# Fitting a nanobody to translation initiation factor IF-1

A surface that mixes hydrophobic and charged side chains poses a double problem: a binder must cover the greasy parts while replacing the water it strips from the polar ones. Translation initiation factor IF-1 presented such a surface to a nanobody. All structures and outcomes here were computed, and none was measured.

Target sequence: MVKDEKSKTLFEVEGAVTALLPAAEFRVKLDNEHEIICHVSGKVRRSKIRIIIGDRVLVEMSIYDRNAKKGRIIRRLKGTSDRTISK

Starting nanobody: QVQLVESGGGLVQAGGTLKLSCAASGSISSFNLMAWYRQAPGKQRELVASISSLGTINYADSVKGRFTISKDNAENTLYLRMNSLKPEDTAVYYCKAYKLTPSGLTDYWGQGTQVTVSS

The predicted pose of the binder on its target:
Amino acid sequence: MVKDEKSKTLFEVEGAVTALLPAAEFRVKLDNEHEIICHVSGKVRRSKIRIIIGDRVLVEMSIYDRNAKKGRIIRRLKGTSDRTISK
Amino acid sequence: QVQLVESGGGLVQAGGTLKLSCAASGSISSFNLMAWYRQAPGKQRELVASISSLGTINYADSVKGRFTISKDNAENTLYLRMNSLKPEDTAVYYCKAYKLTPSGLTDYWGQGTQVTVSS
Repeated sequence: MVKDEKSKTLFEVEGAVTALLPAAEFRVKLDNEHEIICHVSGKVRRSKIRIIIGDRVLVEMSIYDRNAKKGRIIRRLKGTSDRTISK
Repeated sequence: QVQLVESGGGLVQAGGTLKLSCAASGSISSFNLMAWYRQAPGKQRELVASISSLGTINYADSVKGRFTISKDNAENTLYLRMNSLKPEDTAVYYCKAYKLTPSGLTDYWGQGTQVTVSS
């Protein structure tokens, strides 16, 4: 049996929600322009966080999904700008 | 095309320390994940450690507590510090990088560096 543990092959990408889909799925446009279909993590679901179009989210993805078709929203990011250079 | 070149391998006594480097020909800040893999003779290549662009780090259970992955974006270099080396750590160690593009996930491999741990 291969000892490559699947939980150690995940990575995170930021994106914005572009559509709400049936069955509590979301279309997300990642910052690299790739579009992906996401479900929410159990933690996000239990926190009862409402995700709407335009929200920025952190998406967890697997290196084994070579076409990058599926992801998991693990956090809703705050809408606050971190850009302090205009001040 | 990004090229990855490993260095720092060699022969070391059990209990010893080595530090591997993986120099990239381009910016490593654009990679979503970088990782070290290893392959011992007669075995399949296995993940050793990974570090995401957001700094999330994971280790294989067999190396946890002994190995430390890190990267330096300014030097475009990934590192693996290996402490308390054991003969079973003997393998060719490979650097790998993953980049998410609009068309999907692309990866890049280094050529590998040999680590040999004698008893």

Numbering runs sequentially along each chain rather than following an antibody scheme. Each mutant was made from the working design, the best one so far, and compared with it.

## CDR2 and the neighbouring CDR1

The first mutant, S50I/T56D, altered two CDR2 hydroxyls: S50 hydrogen-bonded to the backbone of target K8, and T56 to target E12. Its predicted binding was far worse than that of the starting design, and no reliable pose emerged. Isoleucine cannot make serine's bond and aspartate could repel the glutamate, so either may have been responsible.

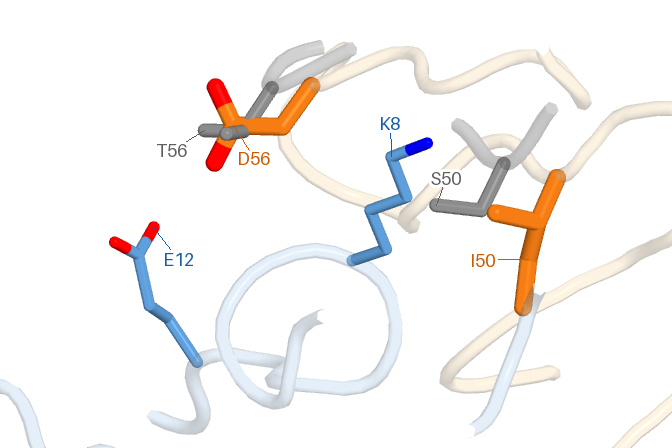
S50I/T56D near target K8 and E12, with old side chains gray, new ones orange and target residues blue. Here and below, any dashes link polar atoms that lie close in one sampled model; the description keeps to bonds found in a majority of the models.

N32F/N58D changed the binder's N32, which rested on target F11, and N58, which lay against target K8. With these substitutions, the modelled binder held the target much less tightly. F32 reached target V13 as well as F11, and D58 stayed against K8, but S52 and T56 lost their bonds to target E12, and L54 left target L58. A local gain had apparently unsettled CDR2.

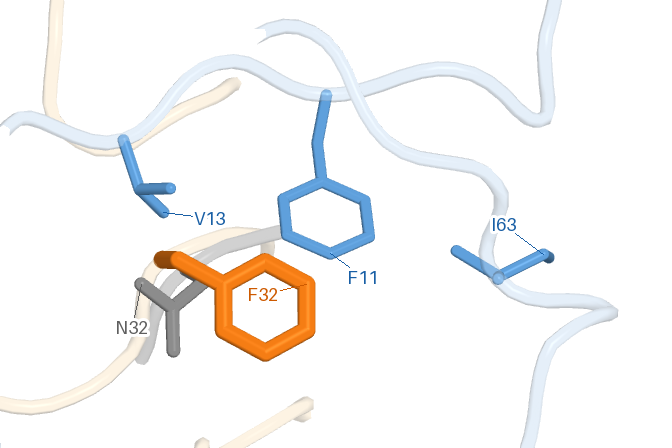
N32F with target F11, V13 and I63.

## CDR3 and its turn

Y98Q replaced a ring that packed against target I63. The mutant was predicted to bind far less avidly, and it had no dependable pose. A polar amide was probably a poor partner for isoleucine.

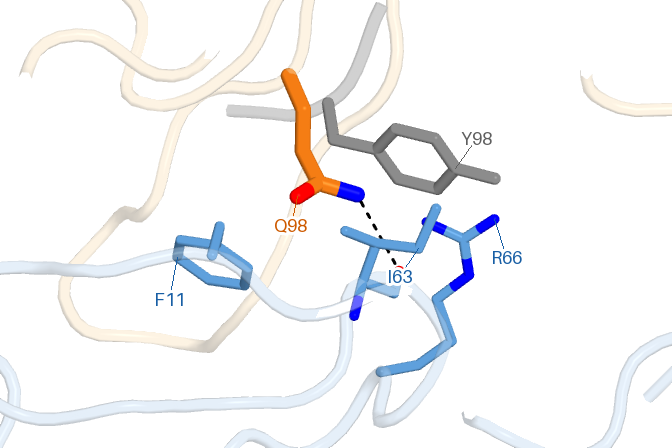
Y98Q with target F11, I63 and R66.

In P102F/S103P, the original P102 bonded through its backbone to target H34, which S103 only grazed. Predicted binding was on par with that of the working design, which was retained. F102 merely brushed H34 and P103 made no lasting contact, while L100 gained target F11 and L54 lost target L58. The turn seemed tolerant of change.

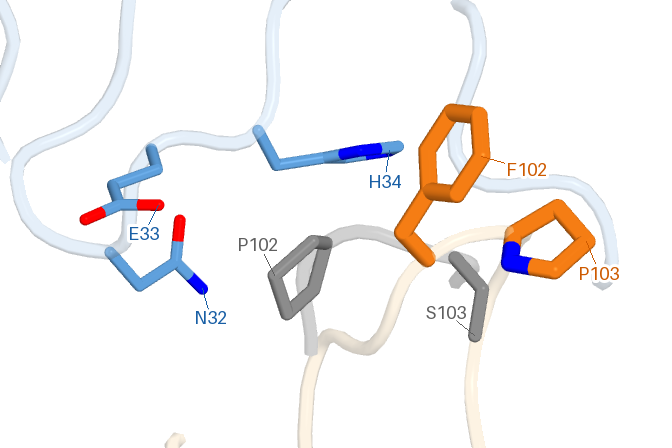
P102F/S103P with target N32, E33 and H34.

L100E/G104S removed a leucine that packed on target N32 and M61, with a backbone bond to the former, and a glycine that skimmed target H34 and R66 to A68. The binder was then expected to bind less tightly. E100 kept the backbone bond and added a hydrogen bond to target H34 and a salt bridge to target R66, to which S104 also bonded. However, M61 packing vanished, P102 lost its bond, and L105 lost target F11 and its backbone pairing with R66. New polar contacts, here and elsewhere, apparently did not repay these losses.

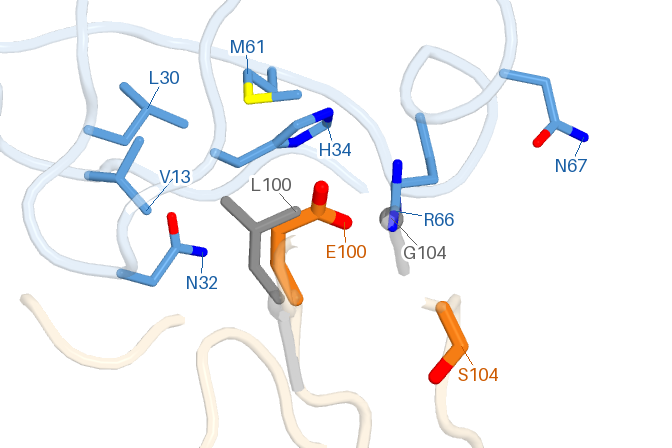
L100E/G104S with target N32, H34, M61 and R66.

## The tip of CDR2

L54W enlarged a side chain lying on target E12 and L58. This mutant was predicted to bind more avidly and became the working design. Tryptophan kept both contacts and reached target L77, suggesting that its broad ring covered more nonpolar surface.

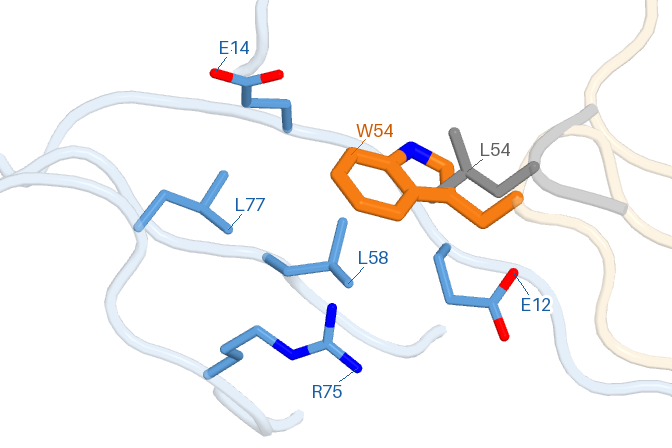
L54W with target E12, L58 and L77.

## Around target F11 and R66

L33Y/D107Y altered L33 in CDR1, which packed on target F11, and D107, which formed a salt bridge with target R66. Predicted binding was far worse, with no trustworthy pose. Crowding near F11 and loss of the charge pair were both plausible causes.

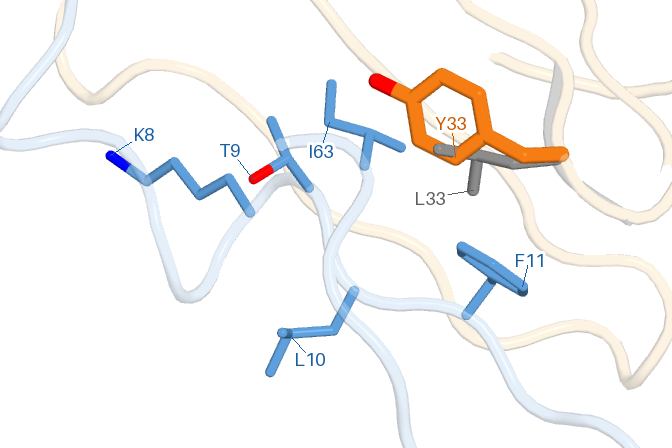
L33Y laid onto the working design's pose, with target T9, F11 and I63.

S50N/L105T changed the serine bonded to target K8 and a leucine that packed on target F11, I63 and R66 while pairing with the R66 backbone. The modelled binder gripped much less tightly and found no convincing placement. Threonine offered less hydrophobic surface, and asparagine may have been too large for the serine's position.

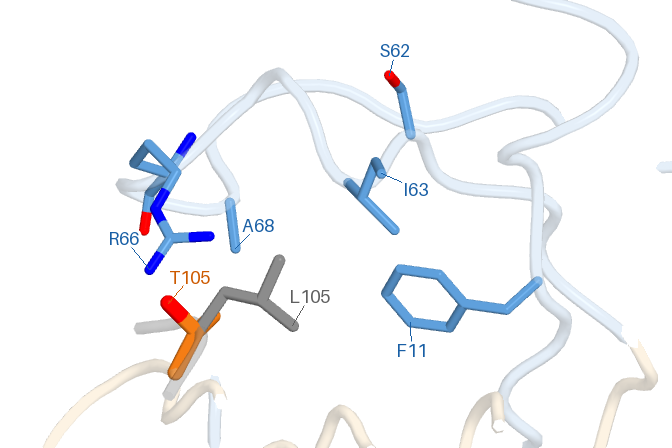
L105T laid onto the working design's pose, with target F11, I63 and R66.

S50V/L100I altered the same serine together with L100, then touching target V13, N32 and M61. The mutant was expected to bind far less avidly, and its pose was unresolved. Every mutant lacking S50 had fared badly, hinting that its hydroxyl mattered, although each carried a second substitution.

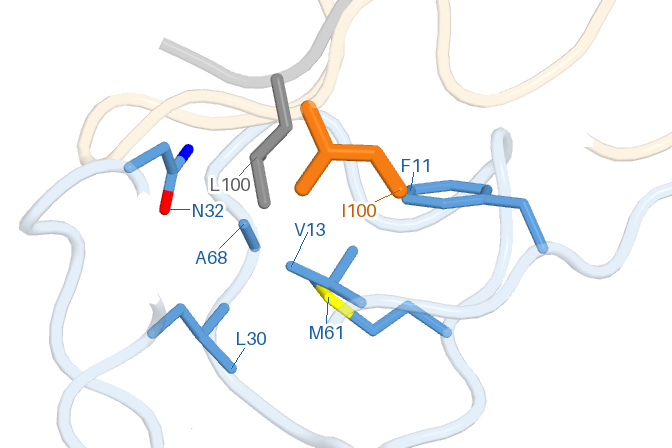
L100I laid onto the working design's pose, with target V13, N32 and M61.

L100F/G104R enlarged that leucine and the glycine that grazed target H34 and R66. Computed binding was worse than that of the working design. F100 added contacts with target F11, L30, H34 and A68, while R104 only brushed target R66. The extra packing did not explain the result; a strained fit, or arginine's charge beside R66, might have.

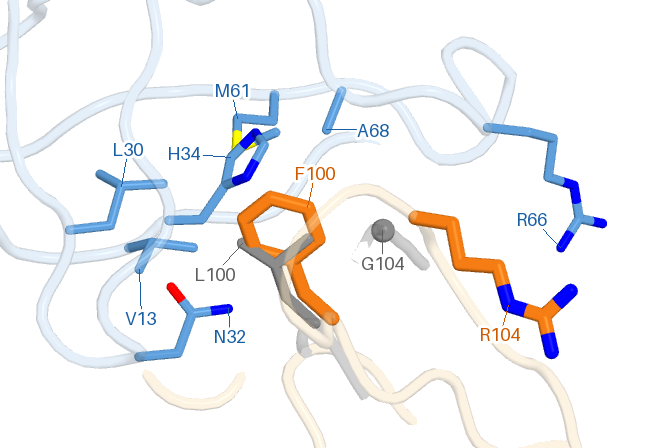
L100F/G104R with target V13, L30, H34, M61 and R66.

L33I/L105Y replaced two leucines that both lay on target F11. With this pair, the binder was predicted to bind much less tightly, and it could not be placed with confidence. Tyrosine may have overfilled the space, or isoleucine's branch may have fitted poorly at position 33.

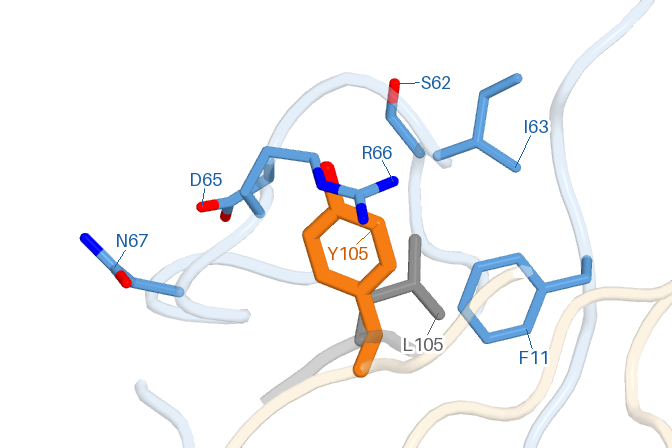
L105Y laid onto the working design's pose, with target F11, I63 and R66.

L105P changed only the leucine spanning target F11, I63 and R66. The mutant was computed to bind far less avidly. The pose shifted, proline kept only its packing on R66, L100 left target V13, and T101 lost its bond to target N32. Proline lacks both a backbone NH and leucine's reach, which probably cost the backbone pairing and the hydrophobic contacts together.

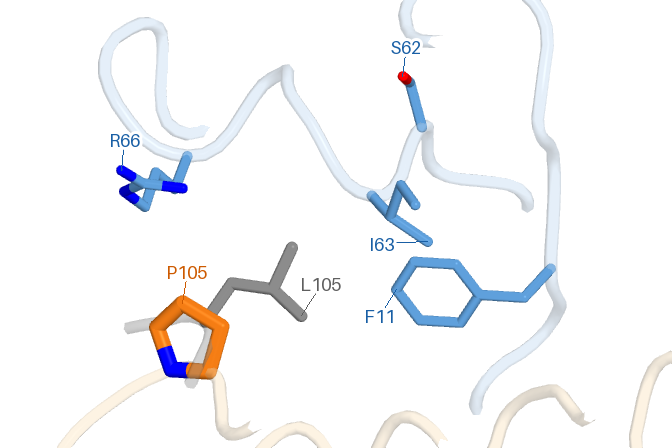
L105P with target F11, S62, I63 and R66.

## The CDR3 turn and its flanks

T101G/P102K altered residues whose backbones bonded to target N32 and H34, respectively. Predicted binding was better, and both substitutions entered the working design. The same bonds persisted, so the contacts offered no clear explanation. A more flexible turn or a positive charge near target E33 may have helped.

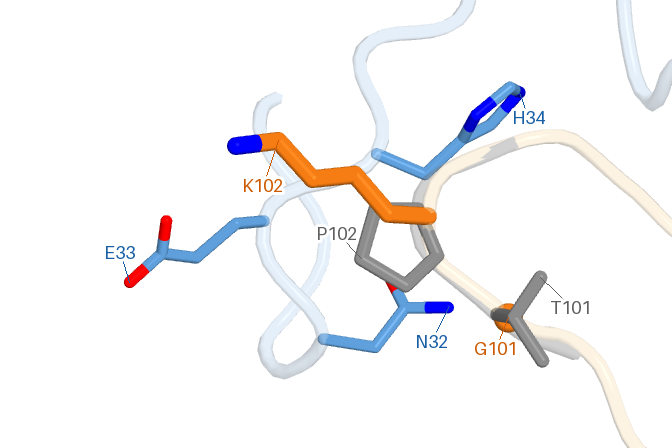
T101G/P102K with target N32, E33 and H34.

Y98V/L105I changed the tyrosine on target I63 and the leucine on target F11, I63 and R66. The modelled binder held the target more tightly, and this pair was also carried forward. Both positions kept their contacts, including the backbone pairing, although L100 lost its packing on target N32. Compact branched side chains may have fitted better together. Valine's acceptance, unlike glutamine's, suggested that position 98 needed hydrophobicity rather than a ring.

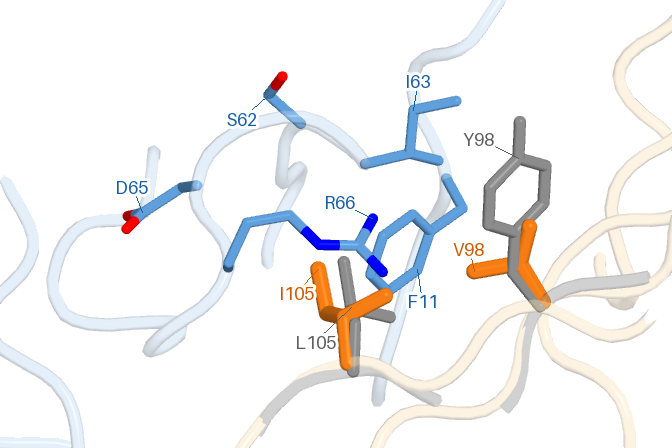
Y98V/L105I with target F11, I63 and R66.

L100S shortened the leucine, which now packed on target F11 and M61. The mutant was predicted to bind far less avidly. Serine hydrogen-bonded to target N32 but lost the packing, I105 lost its backbone pairing with target R66, and the binder's K96 came near that like-charged arginine. Leucine's bulk had probably braced the loop.

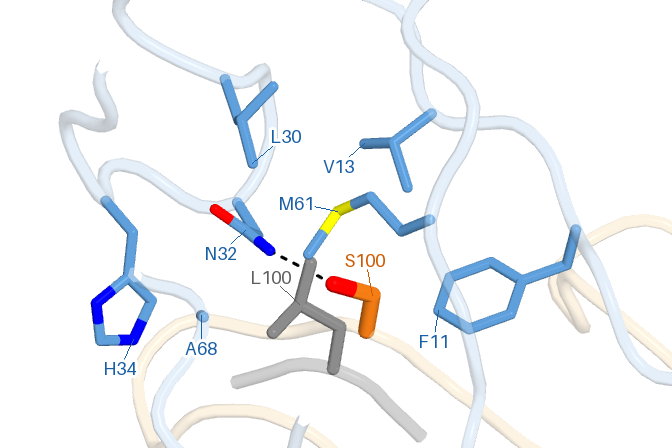
L100S with target F11, N32 and M61.

## CDR2 and CDR3 together

W54Y/I105L exchanged the ring on target E12 and L58 and the isoleucine on target F11, I63 and R66. Computed binding was on par with that of the working design, which was retained. Both new residues kept those contacts; L47 gained a backbone bond to target E5, while L100 lost target F11. Such conservative exchanges seemed tolerable, at least in combination.

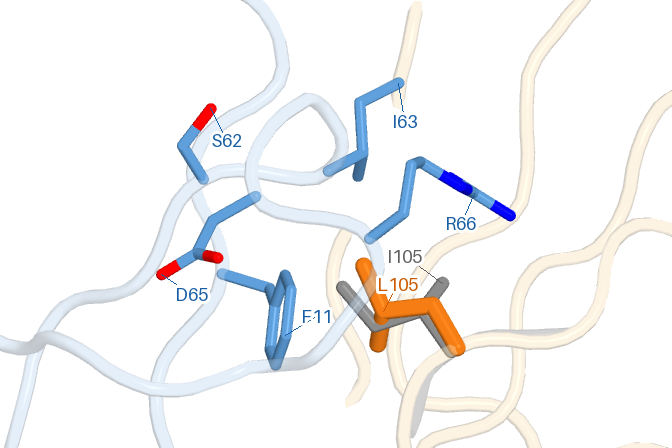
I105L with target F11, I63 and R66.

## The whole interface

The best design carried L54W/Y98V/T101G/P102K/L105I and was predicted to bind far better than the starting nanobody. In its confidently modelled interface, K102 also formed a salt bridge with target E33.

Final nanobody: QVQLVESGGGLVQAGGTLKLSCAASGSISSFNLMAWYRQAPGKQRELVASISSWGTINYADSVKGRFTISKDNAENTLYLRMNSLKPEDTAVYYCKAVKLGKSGITDYWGQGTQVTVSS

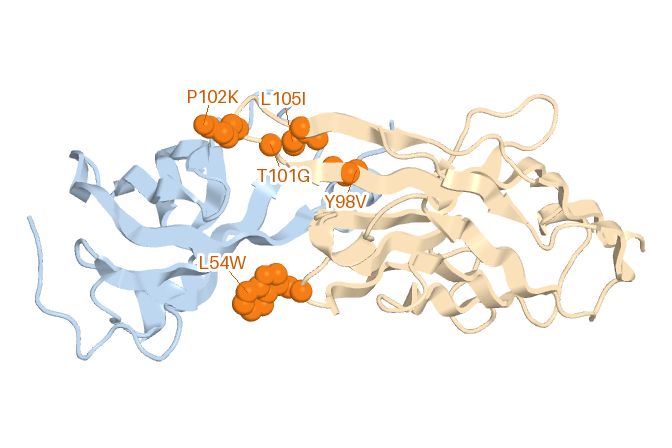
The final complex, with the target pale blue, the binder pale orange and side chains that differ from the start as orange spheres.

The predictions favored aliphatic cover for target F11, M61 and I63: leucine at binder positions 33 and 100, a hydrophobic residue such as valine at 98, and isoleucine or leucine at 105, its backbone free to pair with target R66. An aromatic ring at 54 suited the surface by target L58. Around this core, they favored keeping the hydroxyls of S50, S52 and T56 for the target's K8 backbone and E12, and D107 for target R66, though none was tested alone. The turn accommodated glycine at 101 and lysine at 102, beside target E33.

They disfavored polar replacements at 98 and 100, proline at 105, and mutants that gained contacts in one place while losing the bonds to target E12 or the R66 backbone.